# A nanobody at the surface of SETD9

The target was human SET domain-containing protein 9 (SETD9): MPGRLLRGLWQRWRRYKYRFVPWIALNLSHNPRTLRYVPEESKDKVISDEDVLGTLLKVFQALFLNDFNKQSEILSMLPESVKSKYQDLLAVEHQGVKLLENRHQQQSTFKPEEILYKTLGFSVAQATSSLISAGKGVFVTKGLVPKGAVVSMYPGTVYQKYEPIFFQSIGNPFIFRCLDGVLIDGNDKGISKVVYRSCNGRDRLGPLKMSDSTWLTSEIHNPLAVGQYVNNCSNDRAANVCYQEFDVPAVFPIELKQYLPNIAYSYDKQSPLRCVVLVALRDINQGEELFSNYYTIVS

The starting nanobody was: QVQLQESGGGLVQPGGSLRLSCAASGFRFSTSNMNWVRQAPEKGLEWVSSINSSGGDTYYKDSVKGRFTVSRDNAKNTLYLQMNSLKPEDAAQYYCAKRTYASDRFDYRGQGTQVTVSS

Backbone model:
Amino acid sequence: MPGRLLRGLWQRWRRYKYRFVPWIALNLSHNPRTLRYVPEESKDKVISDEDVLGTLLKVFQALFLNDFNKQSEILSMLPESVKSKYQDLLAVEHQGVKLLENRHQQQSTFKPEEILYKTLGFSVAQATSSLISAGKGVFVTKGLVPKGAVVSMYPGTVYQKYEPIFFQSIGNPFIFRCLDGVLIDGNDKGISKVVYRSCNGRDRLGPLKMSDSTWLTSEIHNPLAVGQYVNNCSNDRAANVCYQEFDVPAVFPIELKQYLPNIAYSYDKQSPLRCVVLVALRDINQGEELFSNYYTIVS
Amino acid sequence: QVQLQESGGGLVQPGGSLRLSCAASGFRFSTSNMNWVRQAPEKGLEWVSSINSSGGDTYYKDSVKGRFTVSRDNAKNTLYLQMNSLKPEDAAQYYCAKRTYASDRFDYRGQGTQVTVSS
Repeated sequence: MPGRLLRGLWQRWRRYKYRFVPWIALNLSHNPRTLRYVPEESKDKVISDEDVLGTLLKVFQALFLNDFNKQSEILSMLPESVKSKYQDLLAVEHQGVKLLENRHQQQSTFKPEEILYKTLGFSVAQATSSLISAGKGVFVTKGLVPKGAVVSMYPGTVYQKYEPIFFQSIGNPFIFRCLDGVLIDGNDKGISKVVYRSCNGRDRLGPLKMSDSTWLTSEIHNPLAVGQYVNNCSNDRAANVCYQEFDVPAVFPIELKQYLPNIAYSYDKQSPLRCVVLVALRDINQGEELFSNYYTIVS
Repeated sequence: QVQLQESGGGLVQPGGSLRLSCAASGFRFSTSNMNWVRQAPEKGLEWVSSINSSGGDTYYKDSVKGRFTVSRDNAKNTLYLQMNSLKPEDAAQYYCAKRTYASDRFDYRGQGTQVTVSS
């Protein structure tokens, strides 16, 4: 009766194959990646792309203004209309006060989380999860998150469906699979960290940074870029966020790309850069942990 | 190891032109963004121009826009800087440069080539 033993081994293999097989080999098959059904015809968009873009631009613009004096090299490359826009915005916020010296010091006055709160009315941060043995989670630390708000972004290196994701994918629980097979490797350690940094250095153009690498560090500049630590929902913890896919448009302001926590693996970029945001399914109160309705990997 | 060799500098009158070249080896040139930087006496390095790996996107410091053109030939592993309408303030040692991973510094550059503009 070898079939019974082989079936048992196949079931163990199916549960653990992500530990031993590169994701490119698994990504070529049409298999479910989650414990929850996501219908093939499901839209990945709960809010419009325009709303996502508007939110990201609002936050990234505020982060840019907060570091305005450190952006002098980037500003020298921008068209005069764009430079005067930022100068006008800075003048309105500061109203003739010489805040440049205070902003140059950047000491505890305007942390990225404070800018997020001032911009969206809430802030989020990673901390120890309320789930036993889950490690890190993501919490609303200040304010109220309204239903439909962009709350977080899933960071990482973006692989097109057939691109080679090999050793960095083995045993990696931070791989997010988009509906069309695009992968995002949100692991901030090991080979995944090295790959992201390599792509970031590859794409840098003079003073222009084409992605944010600080999500790999203890001092992140984009406070939304913590989505890889949002835990999956369970019977006791209903989902309060969902994932929504967003392609960065060609007209995205080049000076704000430094806050995008995503970078394409391939240098030959025929496709737009894929990002994934987390969108609130309901109002989320201060102190609540975020839980998603999607698993990246099932062990 | 990364090797960069600049050439094409020289003495030119104001309003003149020079074309700088940079021969690259020891790395995958066709997948690397490349930069031109310059250093005048007793000054720090100044970024001048950048070009992406395909050559489709170019960027220039304000003071050289419209006068300088960066280009590359990936088949020859060569970076170029065409400098027209040269001014005395353009006089400097010019370097082609490559950044390392996640570095804000230009960690690799050649010996440079001198551009002198007579007043």

The site centred on a helical stretch of SETD9 from V194 to D203 and the loop that follows it. Here the target offered three arginines, R197, R202 and R204, beside the nonpolar L205, G206 and P207. Target S76, M77, K83, I254 and Y267 extended the surface.

Numbering is sequential along each chain and follows no antibody scheme. Nothing was measured: all structures and binding effects were computed. Each candidate was made from the running best and compared with it.

## Target Y267 and the helix around R197

The first candidate, T31Y in CDR1, was predicted to bind worse than the starting design. Threonine had rested against target Y267. The tyrosine variant could not be placed reliably, so its contacts offered no explanation.

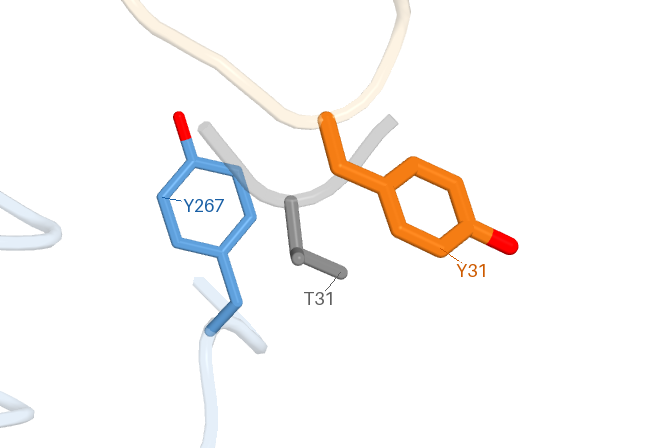
T31Y beside target Y267, with the old side chain gray, the new one orange and target residues blue. Here and below, any dashes link polar atoms that lie close in one sampled model; the discussion ignores those that don't recur across predictions.

In CDR3, Y101Q was predicted to be neutral. The tyrosine had lain against target R197 and S198, but the binding geometry with glutamine was uncertain. The starting design remained the running best.

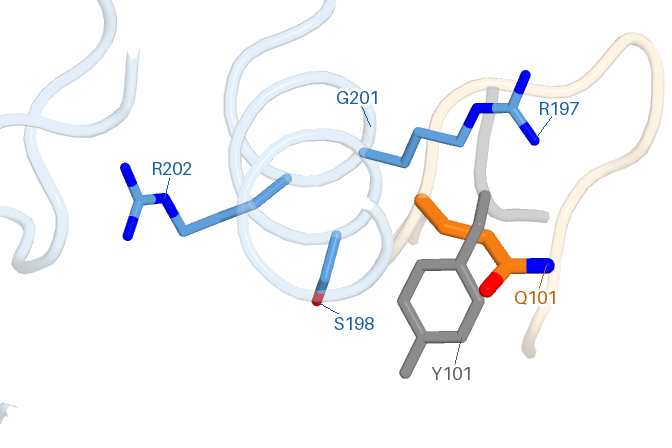
Y101Q with target R197, S198, G201 and R202.

One position along, A102D was predicted to bind far better, and it became the running best. Alanine had simply touched target R197. Aspartate formed a salt bridge with that arginine, leaned against target N200 and made a hydrogen bond to target S213. Elsewhere, binder S53 gained contact with target Y267. A compact polar side chain appeared to suit this polar patch much better than a methyl group.

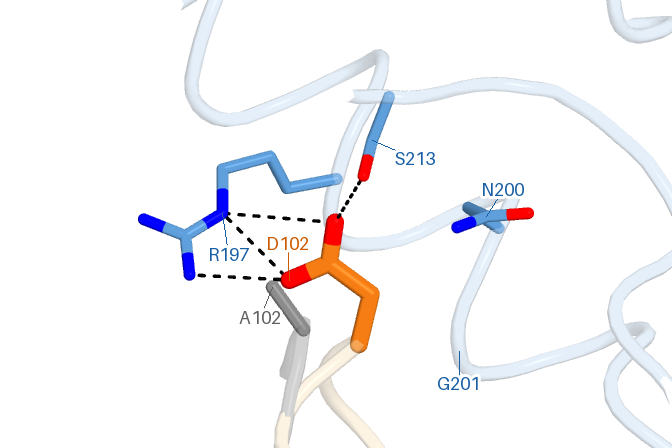
A102D with target R197, N200, G201 and S213.

## CDR1 and CDR2 around target L205 and Y267

The double mutation N33S/N52T was predicted to be beneficial and was carried forward. In CDR1, N33 had hydrogen-bonded to the backbone of target R202, D203 and R204 and touched L205. Serine kept the bonds to R202 and R204, gave up the other two contacts, and added a bond between its own backbone and that of R202.

In CDR2, threonine met target L205 as asparagine had. Shorter side chains may have let the nanobody settle against the target backbone, although neither mutation could be credited alone.

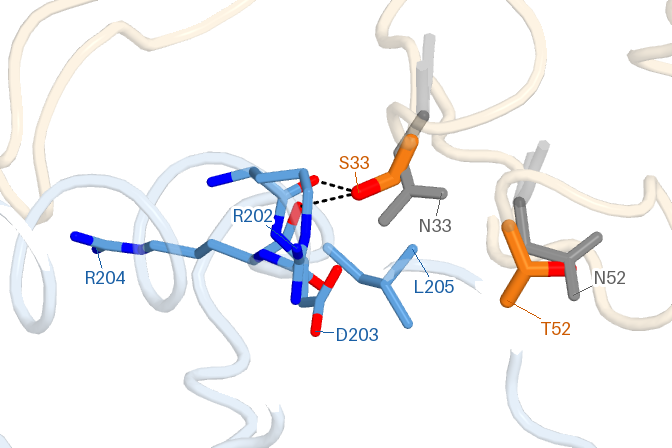
N33S/N52T with target R202, D203, R204 and L205.

Back in CDR1, T31W was predicted to leave binding about the same and was not kept. Tryptophan preserved the contact with target Y267 and added a hydrogen bond to it, a reminder that an extra bond need not bring a net gain.

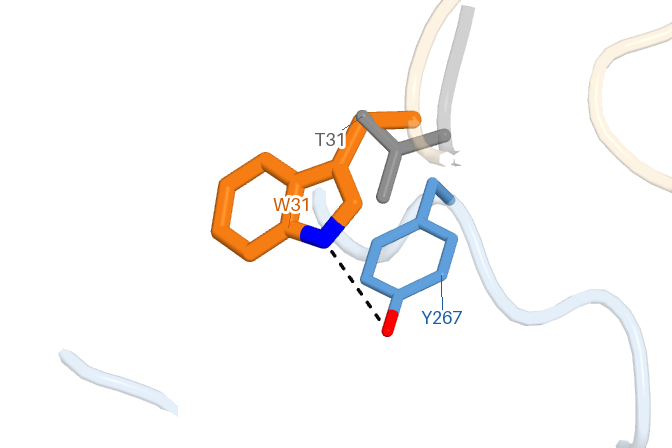
T31W beside target Y267.

The CDR2 candidate S50V was predicted to bind slightly worse. Serine had touched target L205 and hydrogen-bonded to the backbone of G206, whereas valine kept only the L205 contact. Binder N35 also lost its bond to target G206, and binder S33 its backbone-to-backbone bond with target R202. The branched side chain may have crowded a close fit.

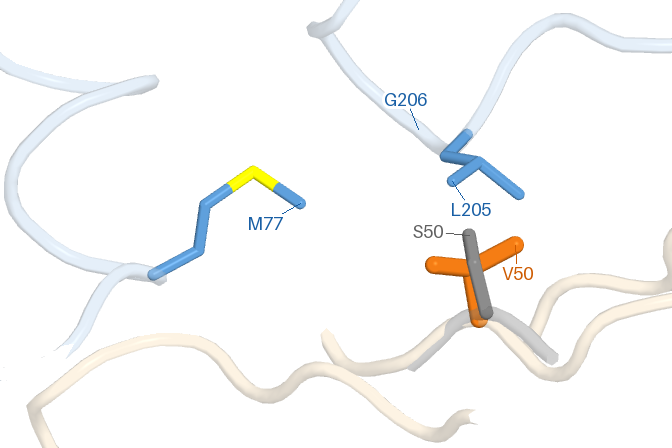
S50V with target M77, L205 and G206.

Also in CDR2, T52F was predicted to be deleterious. Threonine had sat against target L205, while phenylalanine reached to target D203 and K269 instead. Binder D57 gained a salt bridge with target K269, but binder S33 lost its bond to the backbone of target R204. The ring was perhaps too large for the place beside L205.

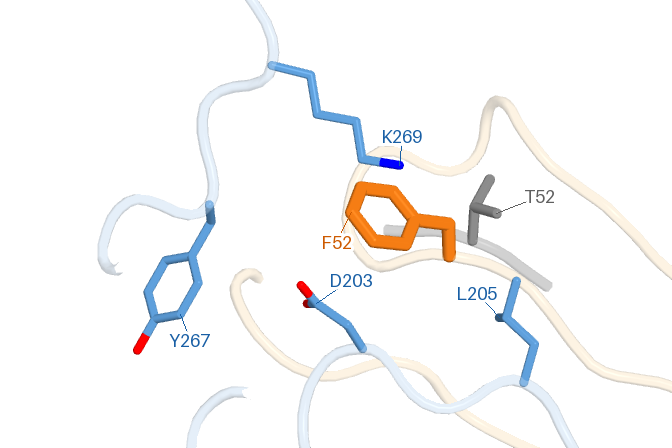
T52F with target D203, L205, Y267 and K269.

With S50A, the nanobody was predicted to bind better, giving a new running best. Alanine kept the contact with target L205 and gave up serine's hydrogen bond to G206, with no changes elsewhere. Since valine had lost that same bond, size probably separated the two. A methyl group may have fitted against the leucine without disturbing its neighbours or paying to strip water from a hydroxyl.

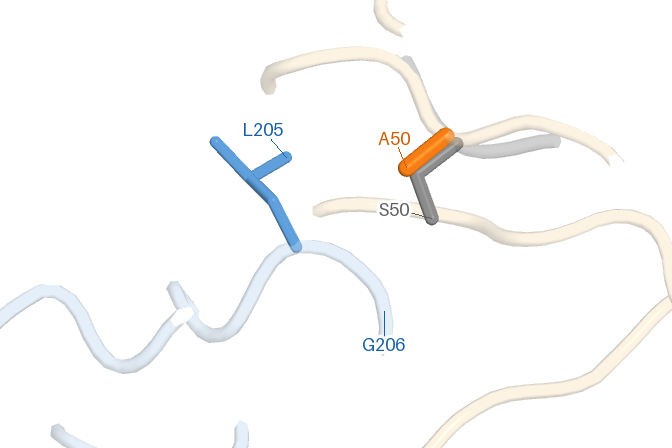
S50A with target L205 and G206.

## CDR3 and CDR1 along the target's arginines

The CDR3 pair Y101Q/D104E was predicted to bind worse. Tyrosine had spanned target V194, R197 and S198, while glutamine contacted only R197, albeit with a hydrogen bond. Glutamate retained aspartate's salt bridge to target R204 and added one to K209. Reduced coverage of the helix may have mattered, but Y101Q alone had been neutral in the starting design, so the cost could not be assigned to either mutation.

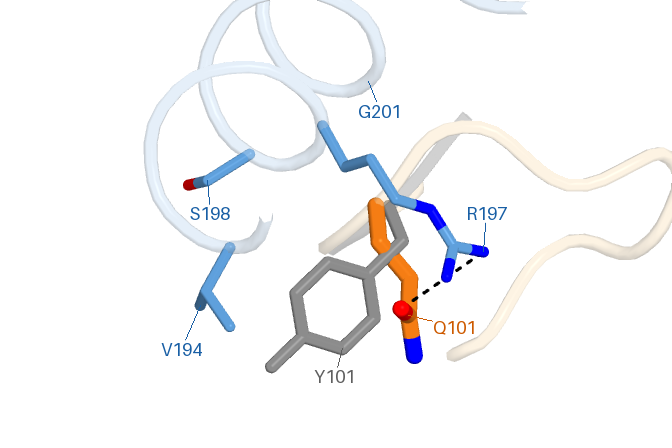
Y101Q with target V194, R197, S198 and G201.

Spanning CDR1 and CDR3, T31Y/R99Y was predicted to be beneficial, and both mutations joined the running best. Y31 met target Y267 as threonine had. Y99 preserved arginine's contacts with target G201 and R204 and its hydrogen bond to the G206 backbone, while also lying against G206.

The swap at 99 removed a positive charge close to target R204, plausibly relieving repulsion. Still, R99Y was never tried alone, and T31Y had fared worse in a different background, so the gain belonged to the pair.

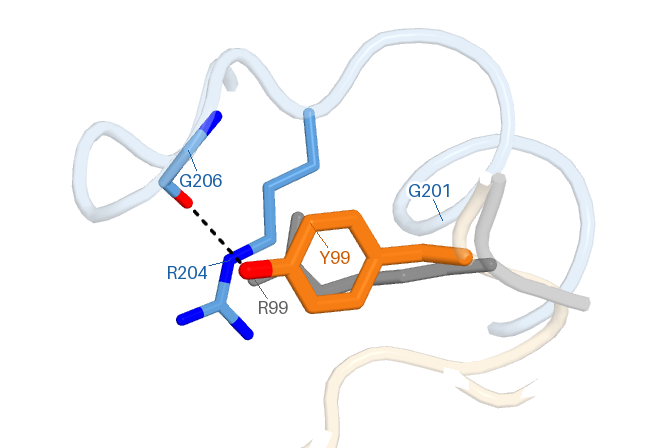
R99Y with target G201, R204 and G206.

Next came D102N in CDR3, which was predicted to be neutral, so aspartate stayed. It had formed a salt bridge with target R197 and hydrogen bonds to N200 and S213, whereas asparagine held no consistent target contact. Binder S103 picked up a bond to target S213, and binder F106 touched target G206, perhaps compensating. The contacts did not fully explain the result, which suggested that the negative charge was dispensable.

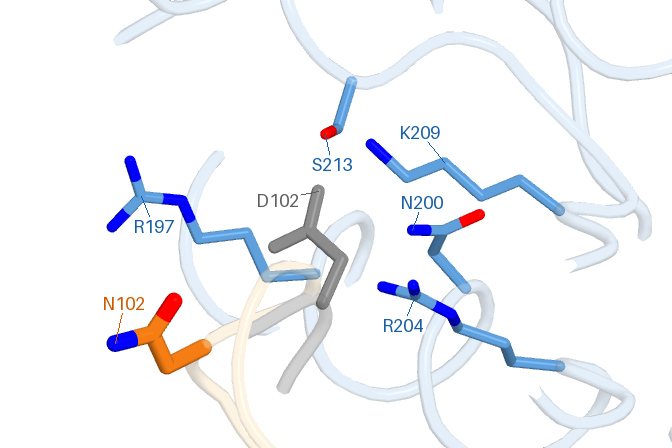
D102N with target R197, N200, R204, K209 and S213.

In CDR1, S32E was predicted to bind about as well as the running best and was set aside. Serine had only grazed target R202. Glutamate made fuller contact but formed no salt bridge, despite the opposite charges.

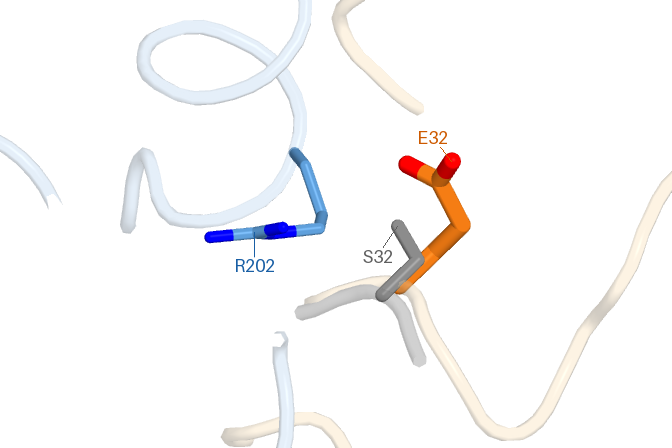
S32E beside target R202.

At the same position, S32Y was predicted to bind better and was carried forward. Tyrosine also turned serine's marginal contact with target R202 into a fuller one, and no other contacts changed. Because glutamate had reached that arginine without benefit, the broad aromatic face probably made the difference, as such rings often sit well against arginine.

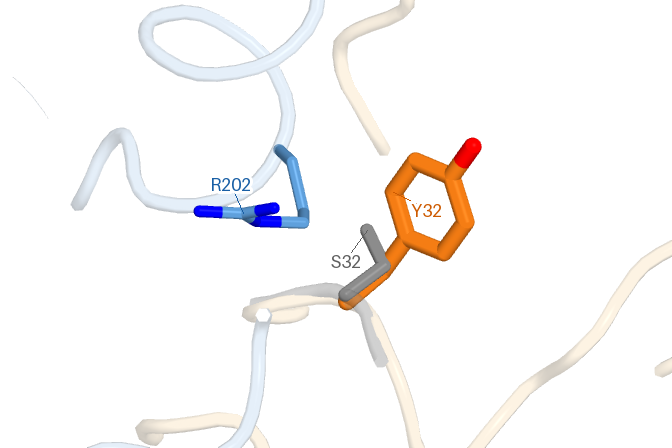
S32Y beside target R202.

The CDR3 mutation Y101E was predicted to be deleterious. Where tyrosine had covered target V194, R197 and S198, glutamate merely brushed R197, S198 and G201. Binder D102 also lost its salt bridge to target R197. A second acid seemed a poor exchange for a ring lying along the helix.

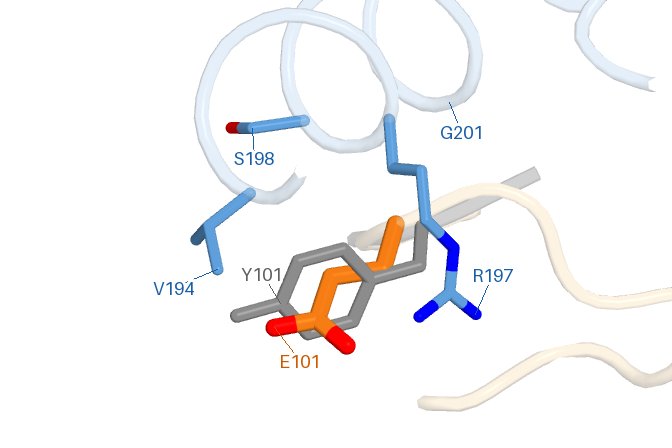
Y101E with target V194, R197, S198 and G201.

At the neighbouring position, D102W was predicted to bind worse. Aspartate's salt bridge to target R197 and hydrogen bonds to N200 and S213 gave way to a glancing contact with R197. Asparagine had shed those interactions without penalty, so tryptophan's bulk and largely nonpolar surface were the likelier problem.

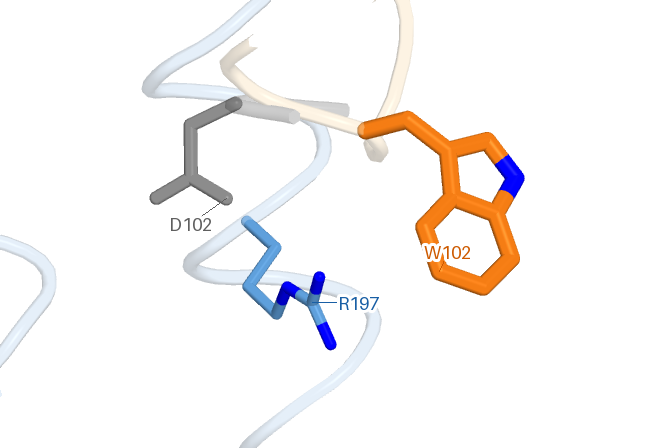
D102W beside target R197, with the old binder laid onto the new pose.

## The whole interface

The best design overall carried T31Y/S32Y/N33S/S50A/N52T/R99Y/A102D. It was predicted to bind far better than the starting nanobody, and its interface was modelled with confidence.

Its sequence was: QVQLQESGGGLVQPGGSLRLSCAASGFRFSYYSMNWVRQAPEKGLEWVSAITSSGGDTYYKDSVKGRFTVSRDNAKNTLYLQMNSLKPEDAAQYYCAKYTYDSDRFDYRGQGTQVTVSS

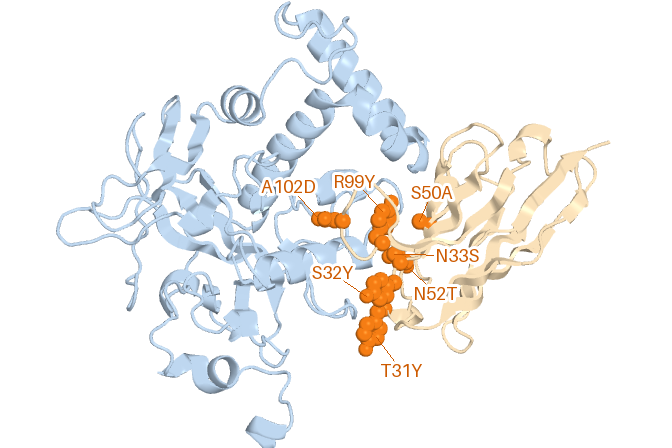
The final complex, with the target pale blue, the binder pale orange and the side chains that differ from the start as orange spheres.

Several binder residues supported this interface without ever being varied. W47 lay against target M77, G206 and P207, and Y59 against target M77, L205 and I254. Binder N35 bonded to the backbone of target G206, and binder D62 formed a salt bridge with target K83.

Along target R202 to G206, the predictions favored small binder residues: alanine at 50, and serine at 33 together with threonine at 52. Against the target's arginines they favored tyrosines, at 32 beside R202, at 101 beside R197, and at 99 beside R204, the last in combination with tyrosine at 31. Binder position 102 called for a compact polar side chain, with aspartate making the most direct interactions and asparagine tolerated.

The predictions argued against valine at binder position 50, large rings at 52 or 102, and glutamate at 101. Even on this arginine-rich surface, they favored a good fit over simply adding negative charge.